Designing a minibinder for an actinomycete flavin reductase

The target is flavin reductase (NADPH) from Actinomycetes.

Target sequence: MPRPVSAPTEEADIRPLMASFPSGVSVVTALDAHGTPRGMTCSSLASVALSPPTLVVCLRNGSPTLDAAVNSGRFALNLLHEEARSVSDLFASAVPDRFARADWRLPLGAGGPHLTEAAHATADCAVARTVVIGDHTAVFGEVLRVTVAESAPDPLLYGRRQYGSWSAAAARVPGASPVPAAASDGVGHGRG

Starting binder sequence: MKRREVTFKLENRTVTFAFDERGDGVDDEAARAIKEFFTSLDDKDRAEFVKQAYKKYDEEVRAR

The two are predicted to dock like this:
């Protein structure tokens, strides 16, 4: 039987799988040891536990945002709404004046800048634990505060290597309502 | 809701912020004022401000 010719043959390429798994889009923010705002776009968010309320984000090693979060023990998670595509791109870039180009606030106790105009929800987190895996670090954050935008704008989506919007995606679903009896997976899936 | 005041003592100045306590959000005007004050500080004062802010928040949030 022929072996696969790609080397190393033991490593699967996860990119096609992850491209097929649509997600929301977030920006993780923190303040570094000098009080300088740091931030990066991140879609590796998961809910981990309800008690204490815990989430995880995975950040690339060497990122100033990761360093700031670990050093301060705090970060903010900004869930972007569907009109904030440009903010997602800004914080995925290496542009040094990103925080001059984005609207932000600093509430008391914020784990980092709140991207108030771009986010439909923000969580302020304390770093509970970190785990280094290869070229990333999983950062487990205990959620200290959740802030939800009053207008409740629809979330920005990302999948198949492109942005989407909740409203456009929902309109493409046939008229049947998927009402699962007990569909809970810890990521906060709800009806609708 | 309830009004709160928080005072920060930095090397050469003292500043007090007043804000409404909220269960599901933050006082946006206070958060904006804090950001404007914070960005006016030099690096040393920014670092000290952040240190005090986390300590004060831990005392208030964790006391709840």
């Amino acid at each position: 039987m022929p072996r696969p010719v790609s080397a190393p043959t033991e490593e699967a390429d996860i990119r096609p799988l992850m491209a097929s798994f649509p997600s929301g889009v977030s920006v993780v923010t923190a303040l570094d040891a000098h009080g300088t705002p740091r931030g990066m776009t991140c879609s590796s968010l998961a809910s981990v536990a309800l008690s204490p309320p815990t989430l995880v984000v995975c950040l690339r090693n060497g990122s100033p945002t990761l360093d700031a979060a670990v050093n301060s023990g705090r970060f903010a998670l900004n869930l972007l709404h569907e009109e904030a595509r440009s903010v997602s791109d800004l914080f995925a870039s290496a542009v040094p004046d990103r925080f001059a180009r984005a609207d932000w606030r600093l509430p008391l106790g914020a784990g980092g800048p709140h991207l108030t105009e771009a986010a439909h929800a923000t969580a302020d987190c304390a770093v509970a634990r970190t785990v280094v895996i290869g070229d990333h670090t999983a950062v487990f954050g205990e959620v200290l505060r959740v802030t939800v935008a009053e207008s409740a704008p629809d979330p920005l989506l990302y999948g198949r290597r492109q942005y989407g919007s909740w409203s456009a995606a929902a309109a493409r679903v046939p008229g049947a309502s998927p009402v699962p009896a007990a569909a809970s997976d810890g990521v906060g899936h709800g009806r609708g | 809701m309830k009004r709160r005041e928080v005072t920060f003592k930095l090397e050469n100045r003292t500043v007090t912020f007043a804000f409404d306590e909220r269960g599901d959000g933050v006082d946006d005007e206070a958060a904006r004022a804090i950001k404007e004050f914070f960005t006016s500080l030099d690096d040393k004062d920014r670092a000290e401000f952040v240190k005090q802010a986390y300590k004060k928040y831990d005392e208030e949030v964790r006391a709840r």

All structures and binding effects described here come from computation, and none has been measured.

Trial 1. The mutations are V26->I/E60->Q. The binder's loop residue V26 rests against target P107, R145 and T147, while E60, in helix 2, makes no lasting contact. The pair is predicted to bind more loosely than the starting design, which remains the working design. I26 meets the same target residues and Q60 still touches nothing consistently, so the contacts do not explain the loss.

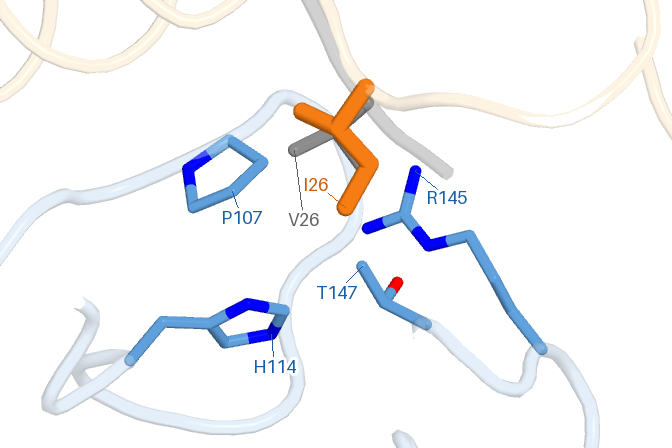
V26->I beside target P107, R145 and T147, with the old side chain in gray, the new one in orange and target residues in blue. Throughout, dashed lines are the polar contacts of just the one model drawn; the discussion ignores those that don't recur across predictions.

Trial 2. In K35->P/V61->A, the binder's K35 lies in helix 1 against target W104 and R105, and V61, in helix 2, has no regular partner. In the prediction, this mutant looks like a large step backward, and it is dropped. The model can no longer place the binder reliably. Proline lacks a backbone NH and tends to break helices, making it the likelier culprit, although V61->A is not tested separately.

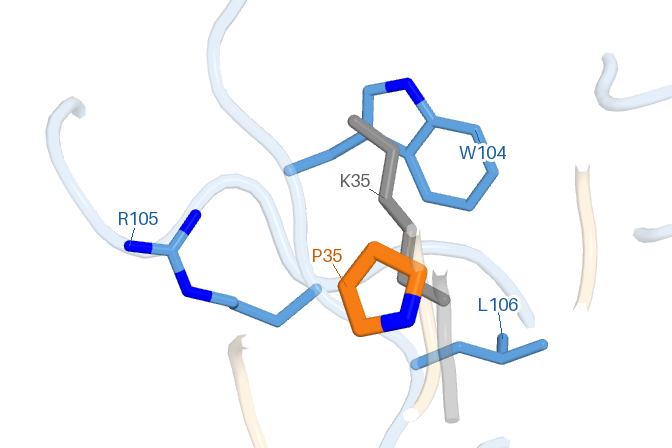
K35->P, overlaid on the working design's pose, with target W104, R105 and L106.

Trial 3. F8->L/D24->N alters the binder's F8, which reaches from strand 1 to target L108, and its loop residue D24, which grazes target V146, T147 and V148. When these mutations are introduced, predicted binding is greatly weakened, so neither is kept. L8 loses touch with L108, N24 settles against T147, and binder R62 comes near the similarly charged target R74. Leucine may be too short to replace the ring, though the other changes could contribute.

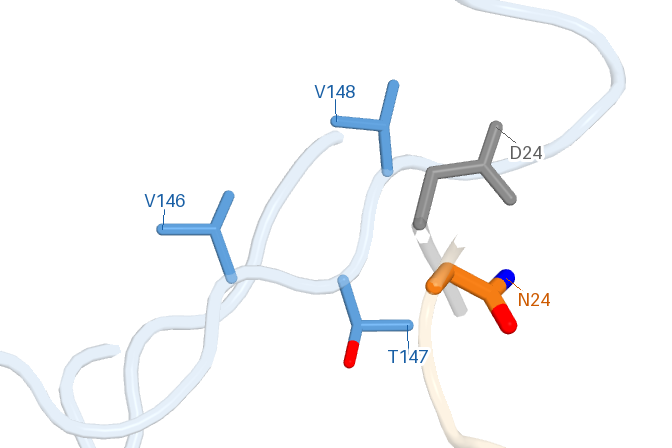
D24->N with target V146, T147 and V148.

Trial 4. Next comes R22->N/Y57->F. Binder R22 sits in a loop without a consistent partner, and Y57, in helix 2, leans on target G109, L144 and R145. Predicted binding improves, and this becomes the working design. F57 keeps the same neighbors, and N22 gains none. Shedding a hydroxyl beside a leucine could help, as could removing positive charge near an arginine-rich surface, but the contacts single out neither mutation.

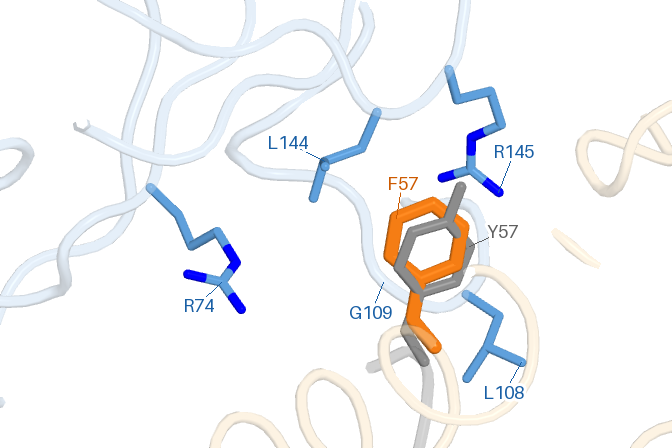
Y57->F with target G109, L144 and R145.

Trial 5. F38->G/D43->Y replaces the binder's F38, which sits against target L31, G35 and L106 from helix 1, and D43, which touches target H34 from helix 2. This pair probably binds far more loosely, according to the model, and is discarded. No dependable binding arrangement emerges. Glycine removes a large hydrophobic side chain and also destabilizes helices, which could account for the loss, but the bulky Y43 may share the blame.

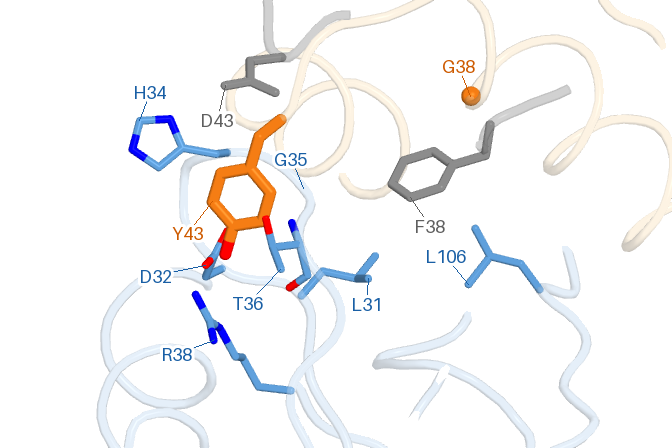
D43->Y/F38->G, overlaid on the working design's pose, with target L31, H34, G35 and L106.

Trial 6. F8->L/D58->N again shortens the binder side chain that meets target L108, and it neutralizes D58, which forms a salt bridge from helix 2 to target R74. The computed result is a large setback, and the working design stands. The binder's position becomes uncertain. F8->L is shared with trial 3, which casts suspicion on it, but losing the charge pair with R74 is also a plausible cause.

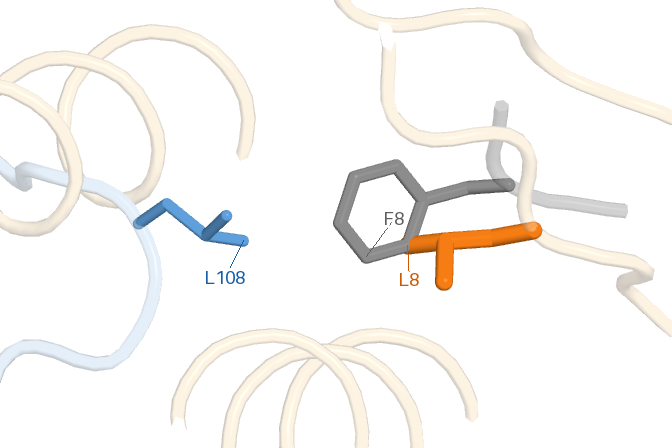
F8->L, overlaid on the working design's pose, with target L108.

Trial 7. A47->E is a single mutation in binder helix 2, where the alanine just brushes target A33. With glutamate there, predicted binding is much weaker, and the alanine stays. The model finds no convincing placement for the binder. This time the effect belongs to one position. A likely reading is that the helix passes too close to the target loop to accommodate a longer, charged side chain, so even a faint contact can mark a sensitive spot.

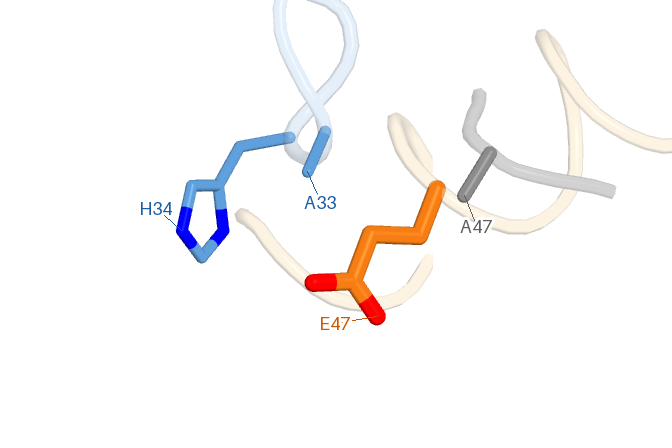
A47->E with target A33 and H34.

Trial 8. In R32->Y/R46->Q, the binder's R32 lies in helix 1 against target R105, positive charge beside positive charge. R46, in helix 2, hydrogen-bonds to the backbone of target H34 and rests on G35. Predicted binding deteriorates sharply, and the pair is set aside. There is no trustworthy complex to inspect. Any relief of repulsion at position 32 may be outweighed by glutamine's shorter reach toward the H34 backbone.

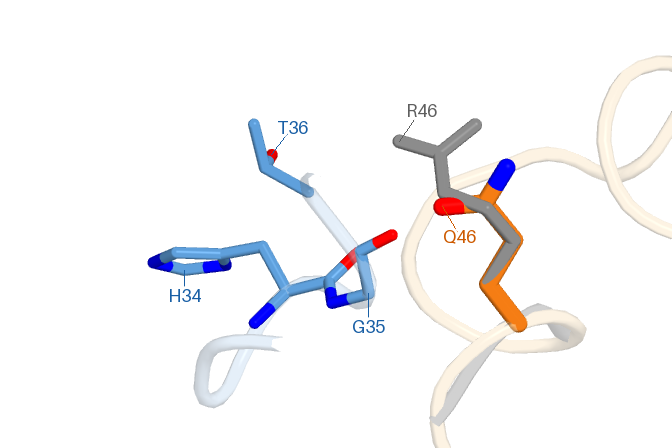
R46->Q, overlaid on the working design's pose, with target H34, G35 and T36.

Trial 9. R32->I/R46->M gives hydrophobic replacements to the same binder arginines, the one beside target R105 and the one holding target H34 and G35. Again the model expects far looser binding, and both arginines stay. The binder has no well-defined position. Methionine is long but cannot donate a side-chain hydrogen bond, which fits a need for arginine at 46. Because both trials also change R32, that remains an inference.

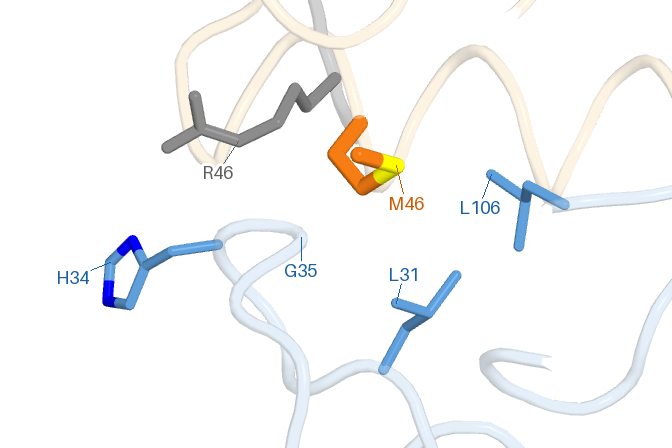
R46->M, overlaid on the working design's pose, with target L31, H34 and G35.

Trial 10. Y54->R changes a tyrosine in binder helix 2 that lies against target R74 and G109 and hydrogen-bonds to the A110 backbone. By prediction, this mutant looks like a wash, and it is not adopted. R54 keeps those contacts and also touches and hydrogen-bonds to target G111, but it brings positive charge next to R74. Meanwhile binder I34 loses target L108, and R46 loses its bond to H34. The gains and costs may roughly cancel.

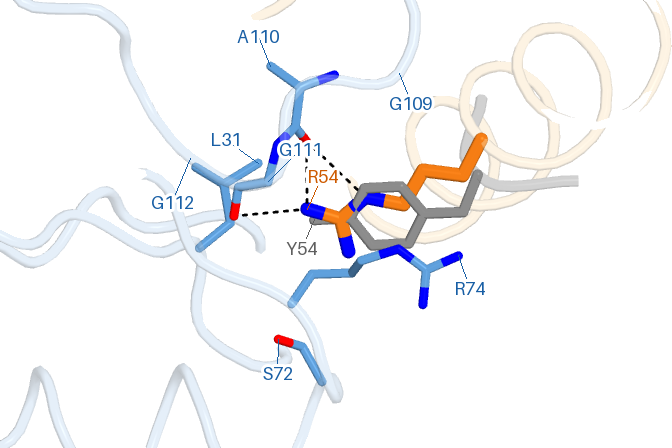
Y54->R with target R74, G109, A110 and G111.

Trial 11. D28->W replaces the aspartate in binder helix 1 that forms a salt bridge with target R105. When tryptophan is introduced, modelled binding is weakened, so D28 is retained. W28 spreads across target R105, P107, T116 and T147, while binder V26 loses contact with target R145. The broader contact apparently fails to repay the lost charge pair and the disturbed loop next door.

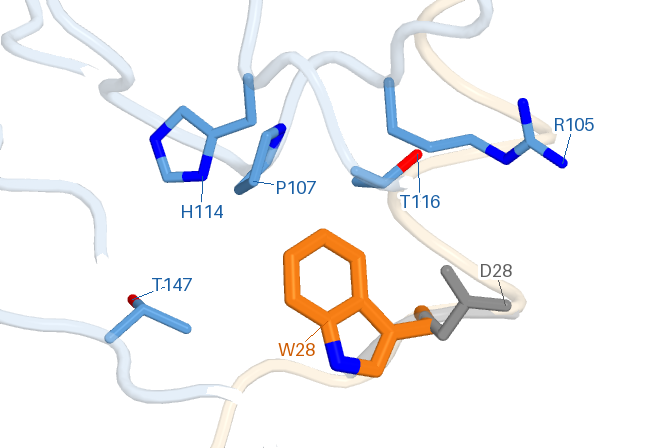
D28->W with target R105, P107, T116 and T147.

Trial 12. Y54->F removes the hydroxyl from the binder tyrosine that touches target R74 and G109 and bonds to the A110 backbone. Predicted binding is essentially unchanged, and the working design keeps tyrosine. F54 makes no hydrogen bond but lies against R74, G109 and G111. Together with trial 10, this suggests that the hydrogen bond is dispensable and that covering this patch with a large side chain is enough.

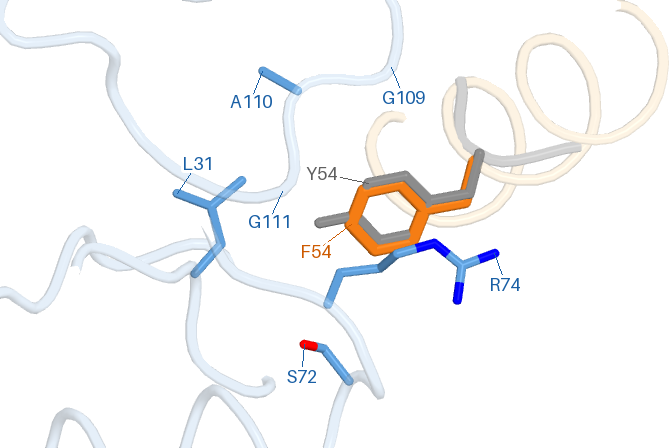
Y54->F with target R74, G109 and G111.

Trial 13. I34->R puts a charge in binder helix 1 where isoleucine nestles against target L106 and L108. The mutant is predicted to bind more tightly and becomes the working design. R34 itself only skims target L106 and P107, but the binder's loop engages differently. N22 forms a backbone hydrogen bond with target R145, G23 pairs backbone to backbone with L108, and D24 makes a salt bridge with R105. Binder F8 loses L108, and V26 loses P107 and R145. The benefit therefore seems indirect, arising from a reseated loop.

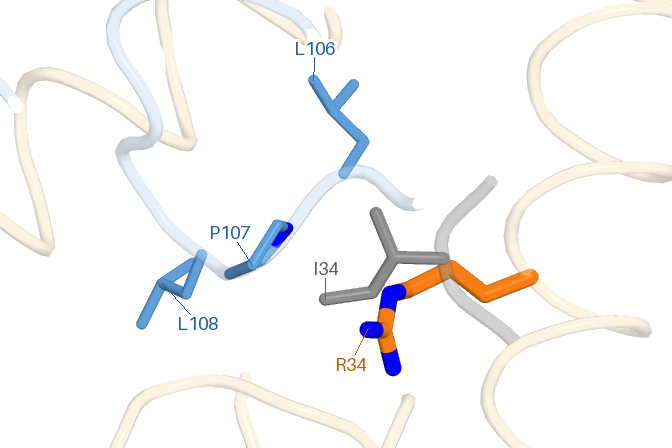
I34->R with target L106, P107 and L108.

Trial 14. D28->N/A53->Q neutralizes the binder aspartate paired with target R105 and enlarges A53, which lightly touches target L108 and G109 from helix 2. The prediction makes this a step backward, and it is not carried forward. N28 hydrogen-bonds to R105, Q53 bonds to the target's A110 backbone, and binder R62 meets L144. Trading a salt bridge for a neutral bond may cost something, or glutamine may be too large for this spot.

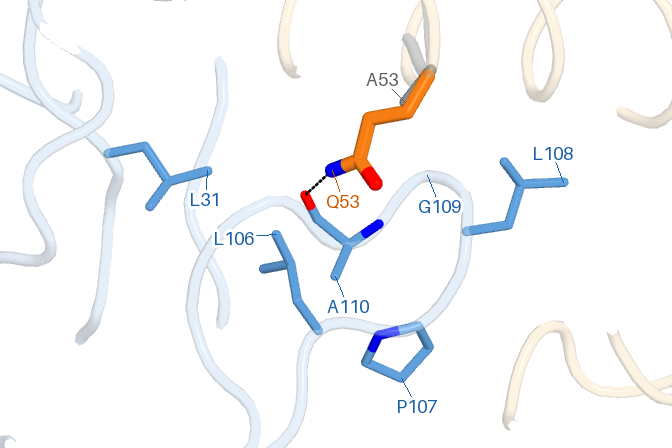
A53->Q with target L108, G109 and A110.

Trial 15. D24->L/A53->S changes the binder's loop aspartate, now salt-bridged to target R105, and the alanine that skims L108 and G109. With both introduced, predicted binding is improved, giving a new working design. L24 covers target P107, R145 and T147, and S53 hydrogen-bonds to the G109 backbone. Binder F19 gains P107 and F57 gains L108. These additions seem to outweigh the losses: neither position 24 nor D28 now pairs with R105, binder R32 sits near that positive charge, and R46 gives up a bond to the target's G35 backbone. Either mutation, or both, could be responsible.

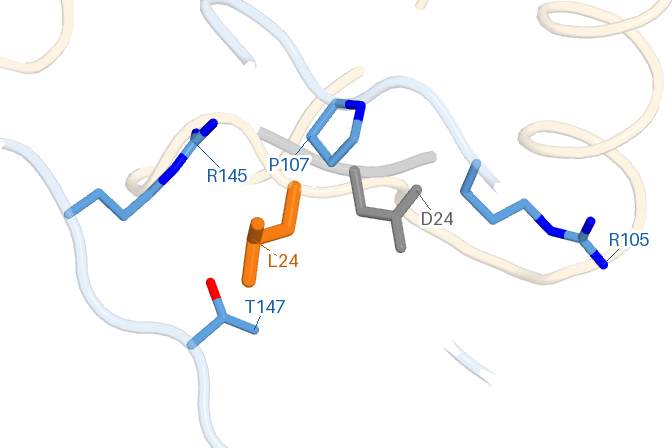
D24->L with target R105, P107, R145 and T147.

Trial 16. F8->W/K35->R enlarges the binder's F8, which is back against target L108, and K35, which rests on target W104 near the positive R105. Computed binding stays about level, so the working design is unchanged. W8 still meets L108. R35 keeps the W104 contact, bonds to its backbone and forms a salt bridge with target D103, while binder T39 loses W104. Both replacements preserve the original chemistry, which may explain why they are tolerated together.

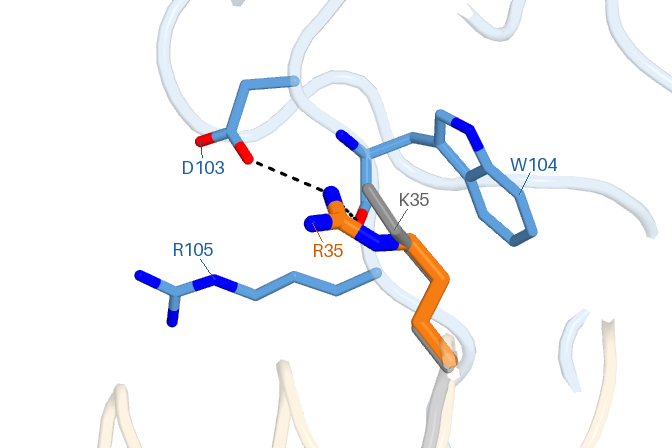
K35->R with target D103, W104 and R105.

Trial 17. L24->V/R46->Y shortens the binder leucine lying over target P107, R145 and T147, and replaces the arginine that bonds to the H34 backbone and touches G35. The pair is expected to bind far more loosely and is rejected. The model cannot settle on a bound arrangement. Every replacement of R46 has ended this way, which points to that arginine, although each came with another mutation and valine may also fill its site poorly.

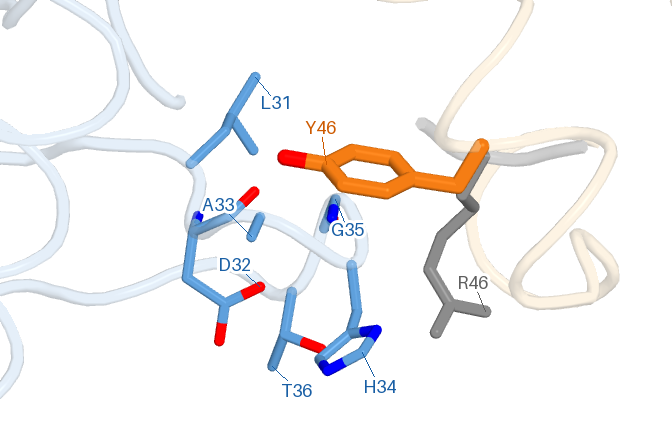
R46->Y, overlaid on the working design's pose, with target A33, H34 and G35.

Trial 18. D43->E/F57->Y lengthens the binder aspartate touching target H34 and restores the hydroxyl to the ring that lies against target L108, G109, L144 and R145. The predicted effect is a wash, and neither mutation is kept. E43 adds a hydrogen bond to H34, and Y57 bonds to the L144 backbone. Elsewhere, binder D28 regains target R105, F38 reaches W104 and R46 bonds to the G35 backbone again. The added contacts bring no clear gain, perhaps because polar groups must give up water to form such bonds.

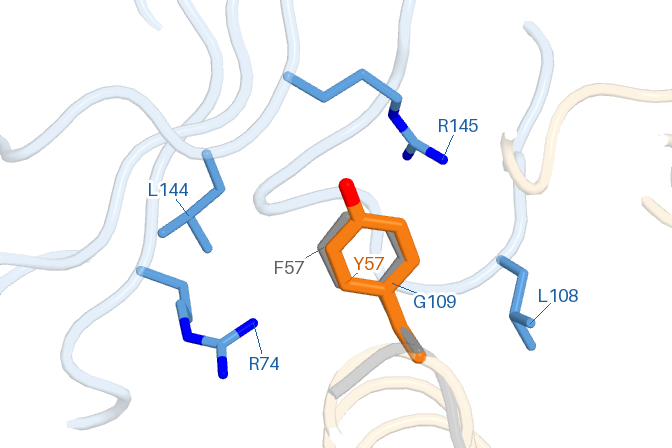
F57->Y with target L108, G109, L144 and R145.

The best design overall comes from trial 15 and carries R22->N/D24->L/I34->R/A53->S/Y57->F. It is predicted to bind far better than the starting design, with a confidently modelled interface.

Final binder sequence: MKRREVTFKLENRTVTFAFDENGLGVDDEAARARKEFFTSLDDKDRAEFVKQSYKKFDEEVRAR

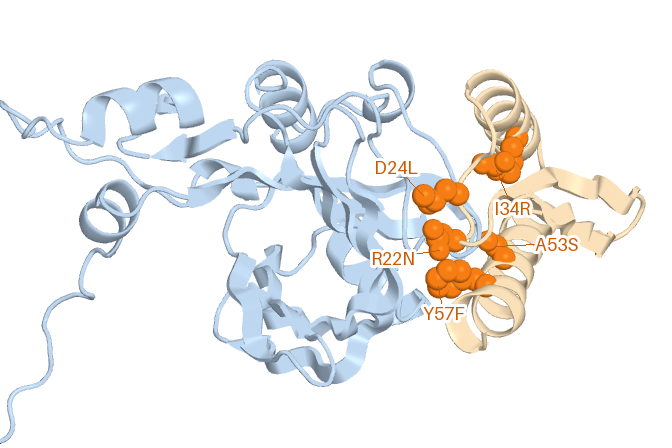
The whole final complex, with the target in pale blue, the binder in pale orange and side chains that differ from the start as orange spheres.

The predictions favor a binder that surrounds the target's loop from W104 to G109 with hydrophobic side chains and hydrogen-bonds to its exposed backbone. Binder V6, F8, F19 and F57 gather around target L108, and L24 covers P107, R145 and T147. Aromatic rings suit positions 8 and 57. Binder G23, R34 and S53 bond to the backbone of target L108, L106 and G109 respectively, while N22 holds R145. Of the adopted mutations, only I34->R shows its predicted benefit alone.

Around that center, the predictions favor keeping binder F38 against target L31, G35 and L106, R46 at the H34 backbone, and D58 paired with R74, though the evidence for each comes from double mutants. Position 47 appears to need a small residue, position 35 accepts lysine or arginine against target W104, and position 54 accepts tyrosine, phenylalanine or arginine. Aspartate remains the preferred choice at 28, even without its salt bridge in the final model.

The changes to avoid, on these predictions, are glutamate at 47 and tryptophan at 28 and, less certainly, proline or glycine within helix 1, leucine at 8 and any replacement of R46. Extra contacts alone are a poor guide on this target, since several mutants add them with no predicted gain.